The surface that this nanobody covered on the PRD domain of DagR, a transcriptional regulatory protein from Salmonella typhimurium, was made of helices and a loop. Leucines and aromatic side chains gave it a largely hydrophobic character, with serines and a few charged residues among them.

Target sequence: RYGDQIEERVTLLIGCVEQVLGFSLPENLVNPLRKHFLALIGYVQRGLIPQLYSSSLILDRCKDEYDNATLLCRKINELLHIQCPATEVVWLCLFLKECRHYRQRI

Starting nanobody sequence: EVQLVESGGRLVRTGGSLRLSCAASGLTFFDDITSWFRQAPGKEREVVADISRDGSETWHADFVKGRFTISRDNAKNTVYLQMNSLKPEDTAVYYCARLMATPRGVYTHWGQGTQVTVSS

Folding the sequences together gives this model.
């Protein structure tokens, strides 16, 4: 039953990501997104925060998706009852950028 | 686990050419950004070039534009840095680095580096 509630909430989050993107995701992008949200709960509960190298290039590559990633972090907090680490904004920026690149290749 | 192995660094003369390779092993799930960095003695590491996972997007620092080209061959899981018109100021240890967005988060893996020396 706990697992059913989490899977339902993760499915809602995937929908939020698709709403931000404006298109539905293929399975090769949904699957890693689902795994990420499931893993995120465990990482936050254990207090594990990834270390990133500091690079203005990472920030520049994230600039176009920053507002969307921030919005999604608020949804994650609401639906998963956690506090997203700051690195989650970077993860979401890179994921959203990958998704838009995928669409442009159609 | 991810491993990155650079190769190809050696001594070359000013005006010469060299191709560096970064062979990767291990799994990634989606976007990974592979970069070449360099570090000259007494200086901080600086980014030279970036390439996206599928090779469709690249970026080169201004100090190497027109001289260096990043590329990749995904069948070999290898990223290259073609270095032309080399100058003594290009002397450095060159590192490849992979920023990996995995289900568990974003992480950086660094190679061990390869020495490039450009003589007058």
């Amino acid at each position: 039953r706990y697992g059913d509630q989490i899977e339902e909430r993760v499915t809602l989050l995937i929908g939020c990501v698709e709403q931000v993107l404006g298109f539905s995701l293929p399975e090769n992008l949904v699957n890693p997104l689902r795994k990420h949200f499931l893993a995120l709960i465990g990482y936050v509960q254990r207090g594990l925060i990834p270390q990133l190298y500091s690079s203005s290039l990472i920030l520049d590559r994230c600039k176009d998706e920053y507002d969307n990633a921030t919005l999604l972090c608020r949804k994650i907090n609401e639906l998963l009852h956690i506090q997203c680490p700051a690195t989650e904004v970077v993860w979401l920026c890179l994921f959203l950028k990958e998704c838009r690149h995928y669409r442009q290749r159609i | 686990e991810v491993q990155l192995v650079e190769s190809g660094g050696r001594l070359v003369r000013t005006g010469g050419s060299l191709r560096l390779s970064c062979a990767a092993s291990g799994l990634t799930f989606f976007d990974d950004i592979t970069s070449w960095f360099r570090q000259a003695p007494g200086k901080e590491r600086e980014v030279v070039a970036d390439i996206s996972r599928d090779g469709s997007e690249t970026w080169h620092a201004d100090f190497v534009k027109g001289r260096f080209t990043i590329s990749r061959d995904n069948a070999k899981n290898t990223v290259y840095l073609q270095m032309n018109s080399l100058k003594p100021e290009d002397t450095a240890v060159y590192y490849c680095a992979r920023l990996m967005a995995t289900p568990r988060g974003v992480y950086t893996h660094w190679g061990q580096g390869t020495q490039v020396t450009v003589s007058s």

However plausible they seem, the structures and binding effects described here were computed, not measured. Residues are numbered sequentially along each chain, without an antibody numbering scheme. Each mutant was made from the parent, meaning the best design up to that point.

At the start, the nanobody's CDR3 lay against target Leu52, Trp91 and Leu94, its framework met target Tyr53 and Leu57, and its CDR1 reached target Phe95.

## Mutant 1: P103F

Binder Pro103, in CDR3, rested against target Lys35 and made a backbone hydrogen bond to target His36. With P103F, the design ranked level with the parent, and the edit was dropped. The phenylalanine kept both contacts and added target Ala39. Elsewhere, one salt bridge formed and another broke, so gains and losses may have cancelled.

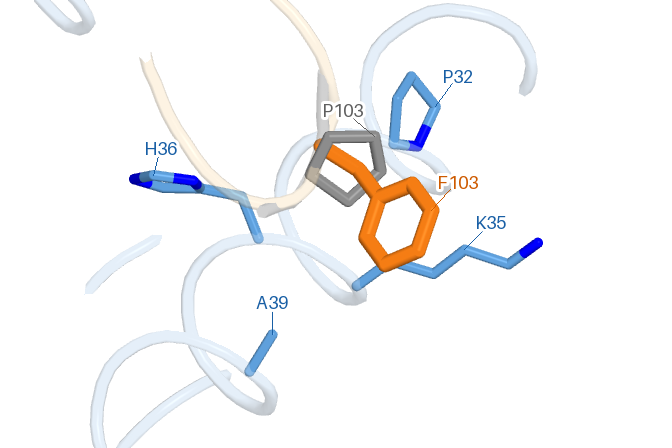
P103F is shown with the old side chain in gray, the new one in orange, and target Pro32, Lys35, His36 and Ala39 in blue. In every panel, a dashed line is a polar contact in that particular model; the description keeps to bonds found in a majority of the models.

## Mutant 2: D31N

D31N removed the charge of CDR1 Asp31, which sat near the similarly negative target Glu98. The mutant scored below the parent. It could not be placed reliably on the target, so the contacts did not explain why removing an apparent repulsion failed to help.

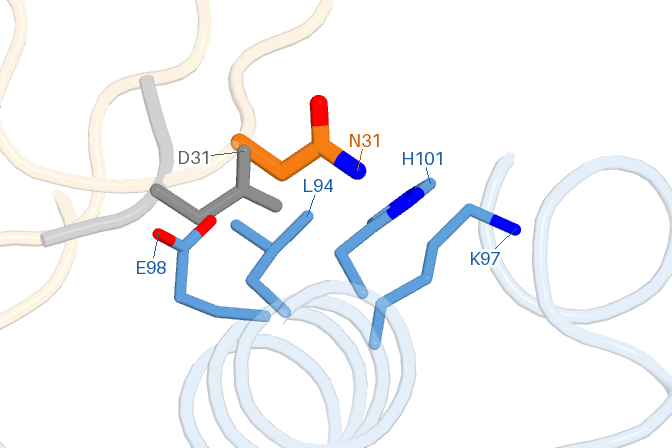
D31N is shown with target Leu94, Lys97, Glu98 and His101.

## Mutant 3: D54S, G105F, V106I

These edits replaced CDR2 Asp54, which grazed target His101; CDR3 Gly105, which grazed target His36 and Trp91; and CDR3 Val106, which lay against target Leu52, Val90 and Trp91. The ranking hardly moved, and the parent stayed. The modelled binding geometry was uncertain, and the three effects could not be separated.

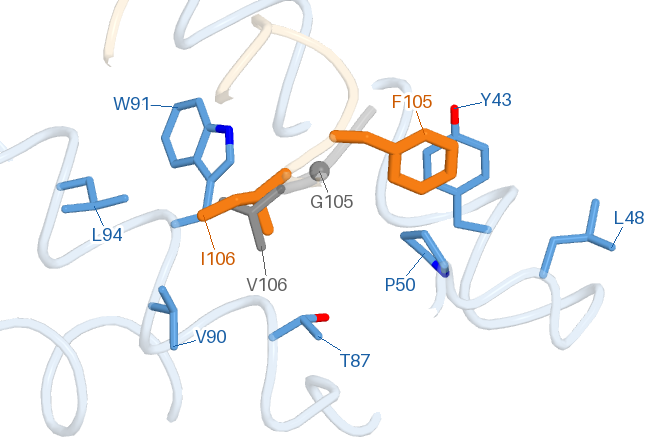
V106I and G105F appear with target residues including Tyr43, Pro50, Val90 and Trp91.

## Mutant 4: L99R, P103F, R104G

In the parent's CDR3, Leu99 touched target Leu52, Ile58 and Leu94, Pro103 met target Lys35 and His36, and Arg104 leaned on target Tyr43 and hydrogen-bonded to it. Replacing all three was computed to be unfavorable. No dependable pose emerged. Putting a charged arginine into the hydrophobic surroundings of Leu99 was a plausible cause, although that edit was not isolated.

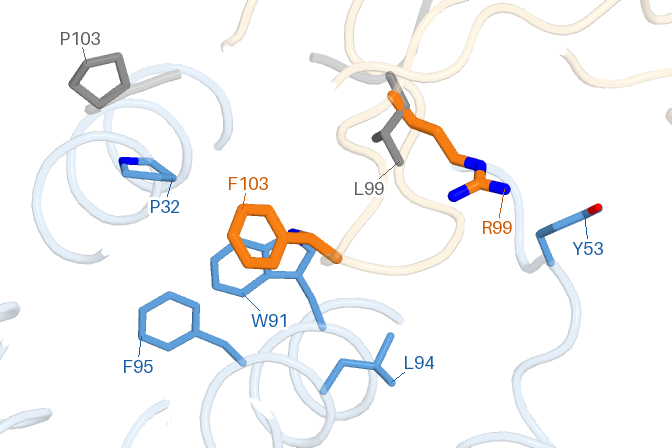
P103F and L99R are shown, with the old binder laid onto the new pose, near target Pro32, Tyr53, Trp91, Leu94 and Phe95.

## Mutant 5: A101L, R104G, Y107E

Before these CDR3 edits, Ala101 touched target Leu94, Arg104 engaged target Tyr43, and Tyr107 rested on target Pro50. The mutant ranked higher and became the parent.

Leu101 reached target Trp91, Leu94 and Phe95, whereas Gly104 only brushed target His36 and Tyr43, and Glu107 had no lasting partner. Binder Ile33 and Ser35 gained hydrogen bonds to target Tyr53, while binder Arg53 lost its salt bridge to target Glu98. Leucine probably covered the hydrophobic patch more fully than alanine had, but the credit belonged to the three edits together.

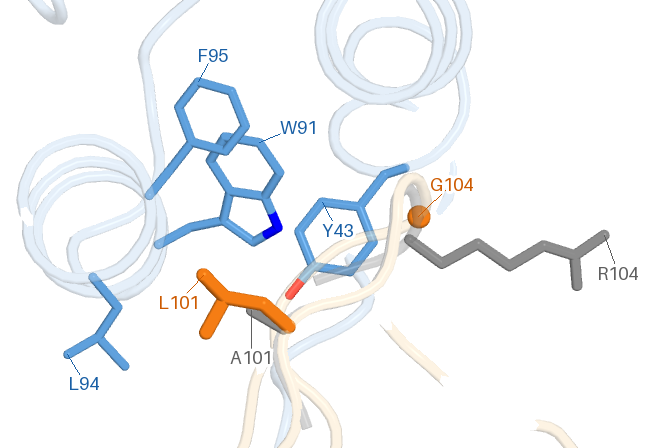
A101L and R104G are shown with target Tyr43, Trp91, Leu94 and Phe95.

## Mutant 6: G105F

G105F alone put a ring on CDR3 Gly105, which had only light contact with target His36 and Trp91. The edit was expected to reduce affinity and was not kept. Phe105 met target Tyr43 and Pro50 and made a backbone hydrogen bond to target Trp91. However, CDR1 changed partners, and its Asp31 lost a salt bridge that the parent made with target Arg61. The local gain may have been outweighed by this disturbance.

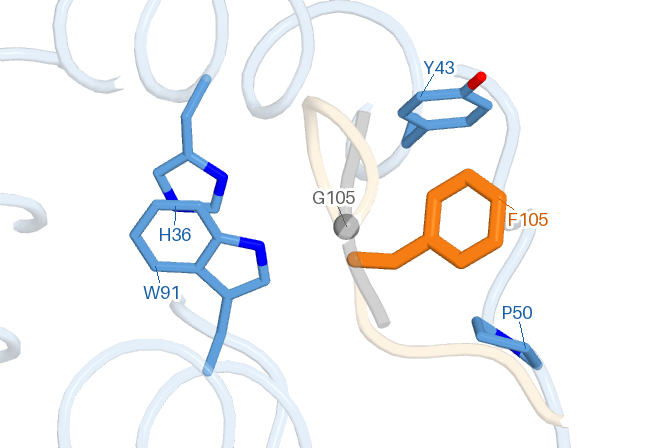
G105F appears beside target His36, Tyr43, Pro50 and Trp91.

## Mutant 7: P103F

P103F was made in the current parent, where Pro103 still contacted target Lys35 and His36. It was computed to be neutral, leaving the parent in place. The ring added target Pro32 and the backbone hydrogen bond survived, which suggested that extra bulk here was tolerated but worth little.

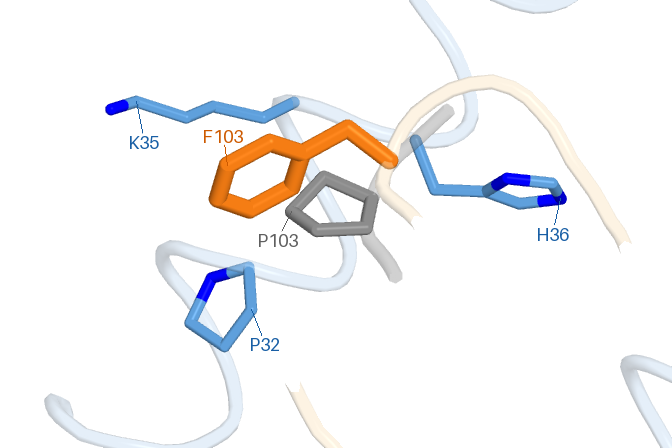
P103F appears beside target Pro32, Lys35 and His36.

## Mutant 8: D31Q, S52Q, E57D

Binder Asp31 in CDR1 and Glu57 in CDR2 both formed salt bridges with target Arg61. Glu57 also lay against target Leu57, and CDR2 Ser52 skimmed both of these target residues. The triple mutant ranked worse, and its position on the target was uncertain. Neutralizing one acid and shortening the other may have weakened the charge pairing, or the larger Gln52 may have crowded it.

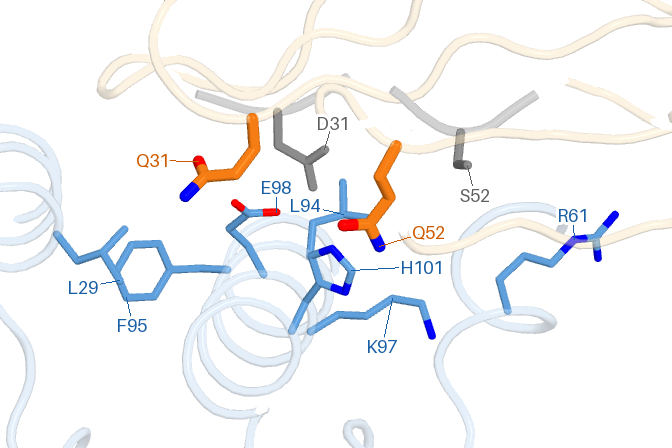
D31Q and S52Q are shown with target residues including Arg61, Leu94, Phe95 and Glu98.

## Mutant 9: I33L, D50Y, V106Q

CDR1 Ile33 touched target Leu57 and Ile58 and made a backbone hydrogen bond to target Tyr53. CDR2 Asp50 hydrogen-bonded to target Ser55 and the backbone of target Ser56 and Leu57, while CDR3 Val106 sat against target Leu52 and Trp91. With all three replaced, the mutant scored far below the parent and had no reliable pose. Tyrosine probably could not reproduce the compact aspartate's hydrogen bonds, and glutamine brought a polar group to a hydrophobic site, but no single edit could be blamed.

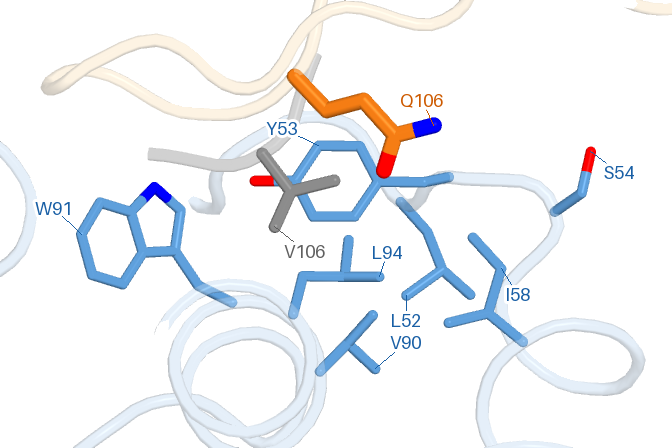
V106Q is shown with target residues including Leu52, Val90, Trp91 and Leu94.

## Mutant 10: D54S, L101I, G105F

In this parent, CDR2 Asp54 formed a salt bridge with target Arg105. In CDR3, Leu101 covered target Trp91, Leu94 and Phe95, and Gly105 grazed target His36 and Trp91. Together, the edits were computed to be unfavorable. No trustworthy pose was available to explain this. G105F had already been costly alone, and losing the acid or branching the side chain at binder position 101 closer to the backbone may also have mattered.

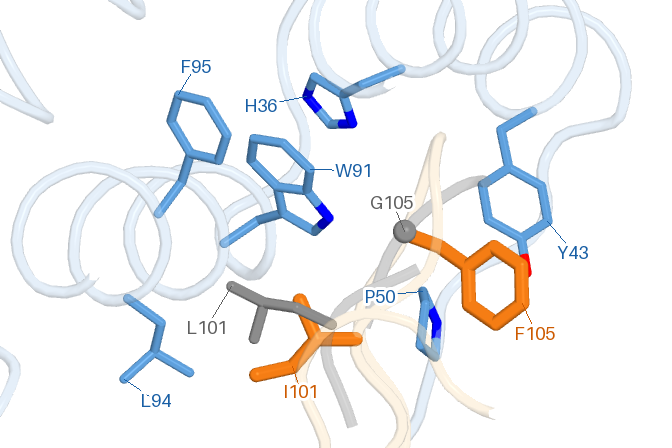
L101I and G105F appear with target residues including Tyr43, Trp91, Leu94 and Phe95.

## Mutant 11: E57D, P103F, V106F

Binder Glu57 had contacted target Leu57 and Arg61, binder Pro103 had met target Lys35 and His36, and binder Val106 had touched target Leu52 and Trp91. The mutant scored about the same as the parent and was set aside. Asp57 preserved the salt bridge, Phe103 lay against target Pro32 and Lys35, and Phe106 added target Pro50, Thr87, Val90 and Leu94. Binder position 106 apparently had room for a large hydrophobic group, though broader contact did not guarantee a higher rank.

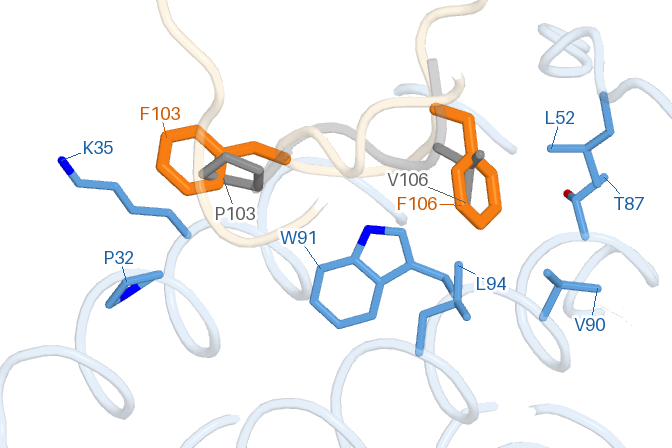
V106F and P103F are shown with target residues including Pro32, Lys35, Leu52 and Trp91.

## Mutant 12: M100F, G105F, V106I

Within CDR3, Met100 had no persistent target contact, Gly105 brushed target His36 and Trp91, and Val106 rested on target Leu52 and Trp91. This combination was expected to enhance affinity, and all three edits were carried forward.

Phe105 spread across target Tyr43, Leu48, Ile49 and Pro50, with a backbone hydrogen bond to target Trp91. Ile106 touched target Pro50 and Leu52, and Phe100 found no steady partner. Since G105F alone had ranked lower, its value seemed to depend on its neighbors. Ile106 or Phe100 may have helped the loop seat the ring, although pairing G105F with V106I had brought no gain in the different background of mutant 3.

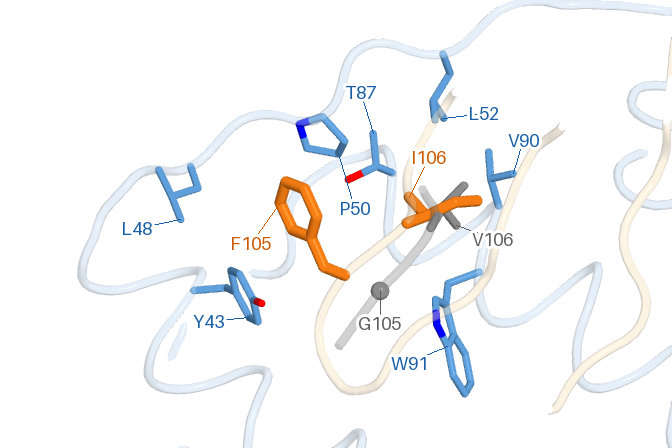
V106I and G105F are shown with target residues including Tyr43, Leu48, Pro50 and Leu52.

## Mutant 13: F30L, R53H, T108Q

CDR1 Phe30 touched target Pro32 and Phe95, CDR2 Arg53 skimmed target Glu98, and CDR3 Thr108 lay on target Tyr53 while hydrogen-bonding to the backbone of target Gln51. The edits left the rank essentially unchanged and were not retained. Leu30 still reached target Phe95, His53 remained marginal, and Gln108 hydrogen-bonded to the backbone of target Tyr53. The new contacts probably substituted for the old ones.

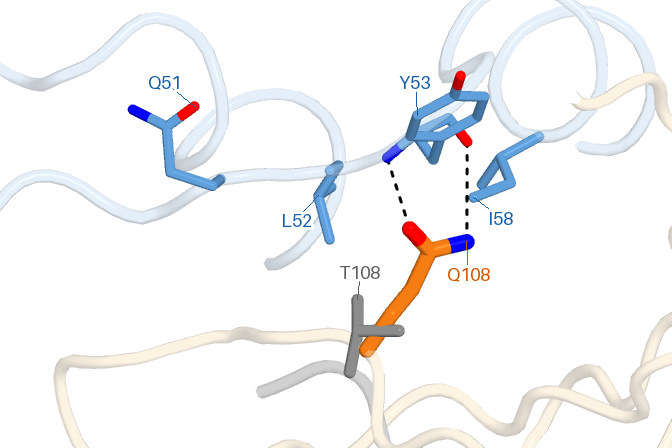
T108Q appears beside target Gln51, Leu52, Tyr53 and Ile58.

## Mutant 14: T102Y

T102Y enlarged CDR3 Thr102, whose contact was a backbone hydrogen bond to target Trp91. The mutant ranked lower than the parent. Tyrosine kept that bond but added no contact of its own, and binder Phe30 lost its contact with target Phe95. The bulky ring may have shifted how the loops sat.

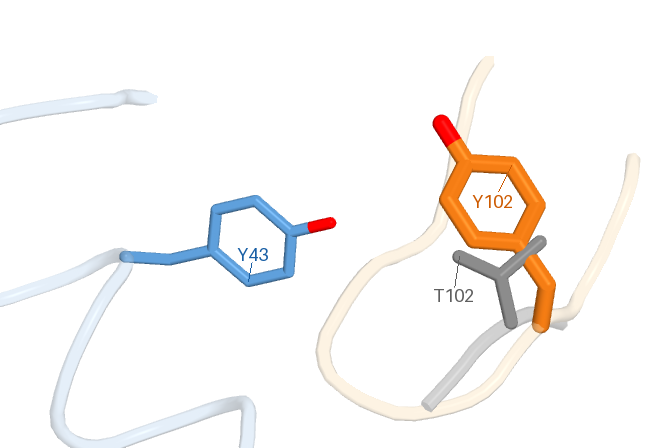
T102Y is shown with target Tyr43.

## Mutant 15: T102G

T102G removed the side chain of the same threonine, with its backbone hydrogen bond to target Trp91. This mutant scored above the parent and replaced it. The bond persisted, binder Ile106 gained target Thr87 and Val90, and binder Asp31 gained a backbone hydrogen bond to target Glu98, though binder Trp59 and Phe105 lost some contact. Glycine's conformational freedom may have let CDR3 settle more comfortably than threonine or tyrosine allowed.

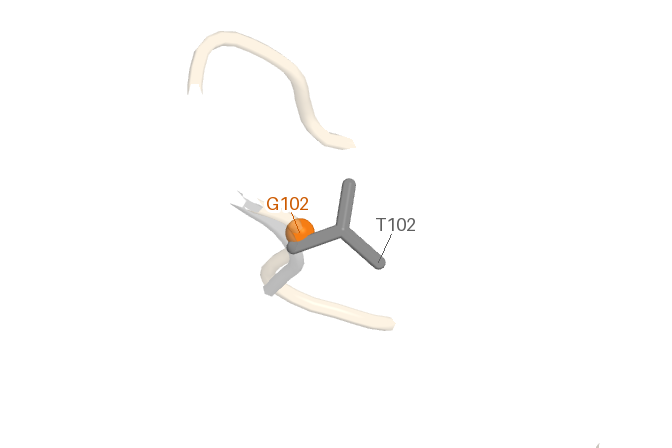
T102G is shown with no target residue near enough to be drawn.

## Mutant 16: L101W

L101W placed a large double ring where CDR3 Leu101 nestled against target Trp91, Leu94 and Phe95. The mutant ranked far worse, and the parent was kept. No convincing pose was found. The likeliest explanation was that a site suited to leucine could not accommodate tryptophan.

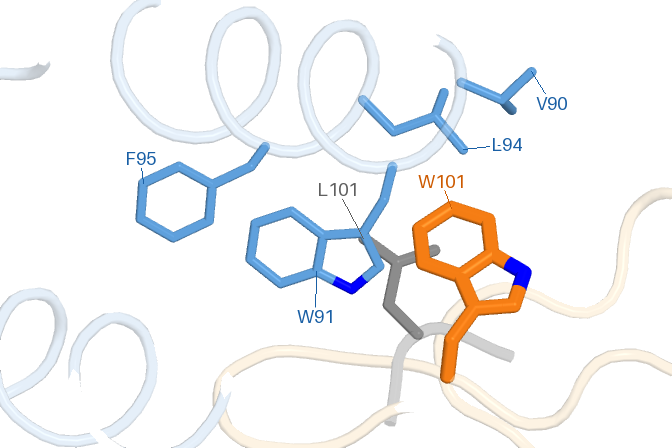
L101W appears with target Val90, Trp91, Leu94 and Phe95.

## The resulting design

Mutant 15 was the best overall and ranked far better than the start, with a moderately confident predicted interface. It carried M100F, A101L, T102G, R104G, G105F, V106I and Y107E, all in CDR3.

Final sequence: EVQLVESGGRLVRTGGSLRLSCAASGLTFFDDITSWFRQAPGKEREVVADISRDGSETWHADFVKGRFTISRDNAKNTVYLQMNSLKPEDTAVYYCARLFLGPGFIETHWGQGTQVTVSS

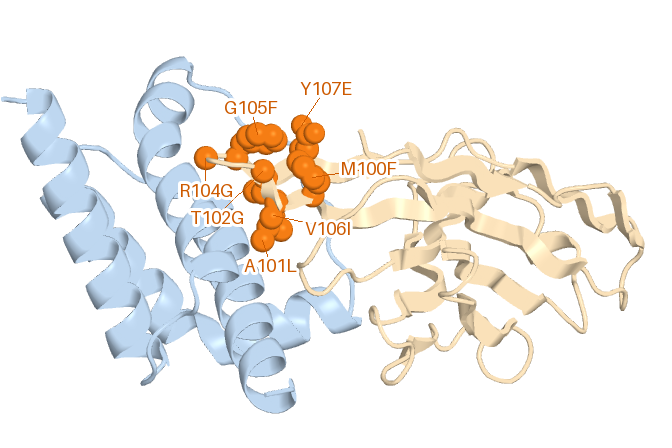
The whole final complex is shown with the target in pale blue, the binder in pale orange and the side chains that differ from the start as orange spheres.

The predictions favored a binder with well-fitted hydrophobic side chains at positions 99, 101 and 106, together covering target Leu52, Trp91, Leu94 and Phe95. Leucine served at the first two and isoleucine at the third. Glycine was preferred at binder position 102, and both it and Gly104 made backbone hydrogen bonds to the target. Binder Phe105 covered target Tyr43, but was favored only alongside Phe100 and Ile106.

Around this core, the favored design surrounded target Tyr53 with binder Ser35, Phe37, Thr108 and Trp110. It kept binder Asp50 for hydrogen bonds to target Ser55 through Leu57, and acids at binder positions 31 and 57 opposite target Arg61. The predictions argued against tryptophan at binder position 101, tyrosine at 102 and a neutral amide at 31. Less directly, through combined edits, they also argued against replacing binder Asp50 with tyrosine or putting charged or polar groups at binder positions 99 and 106.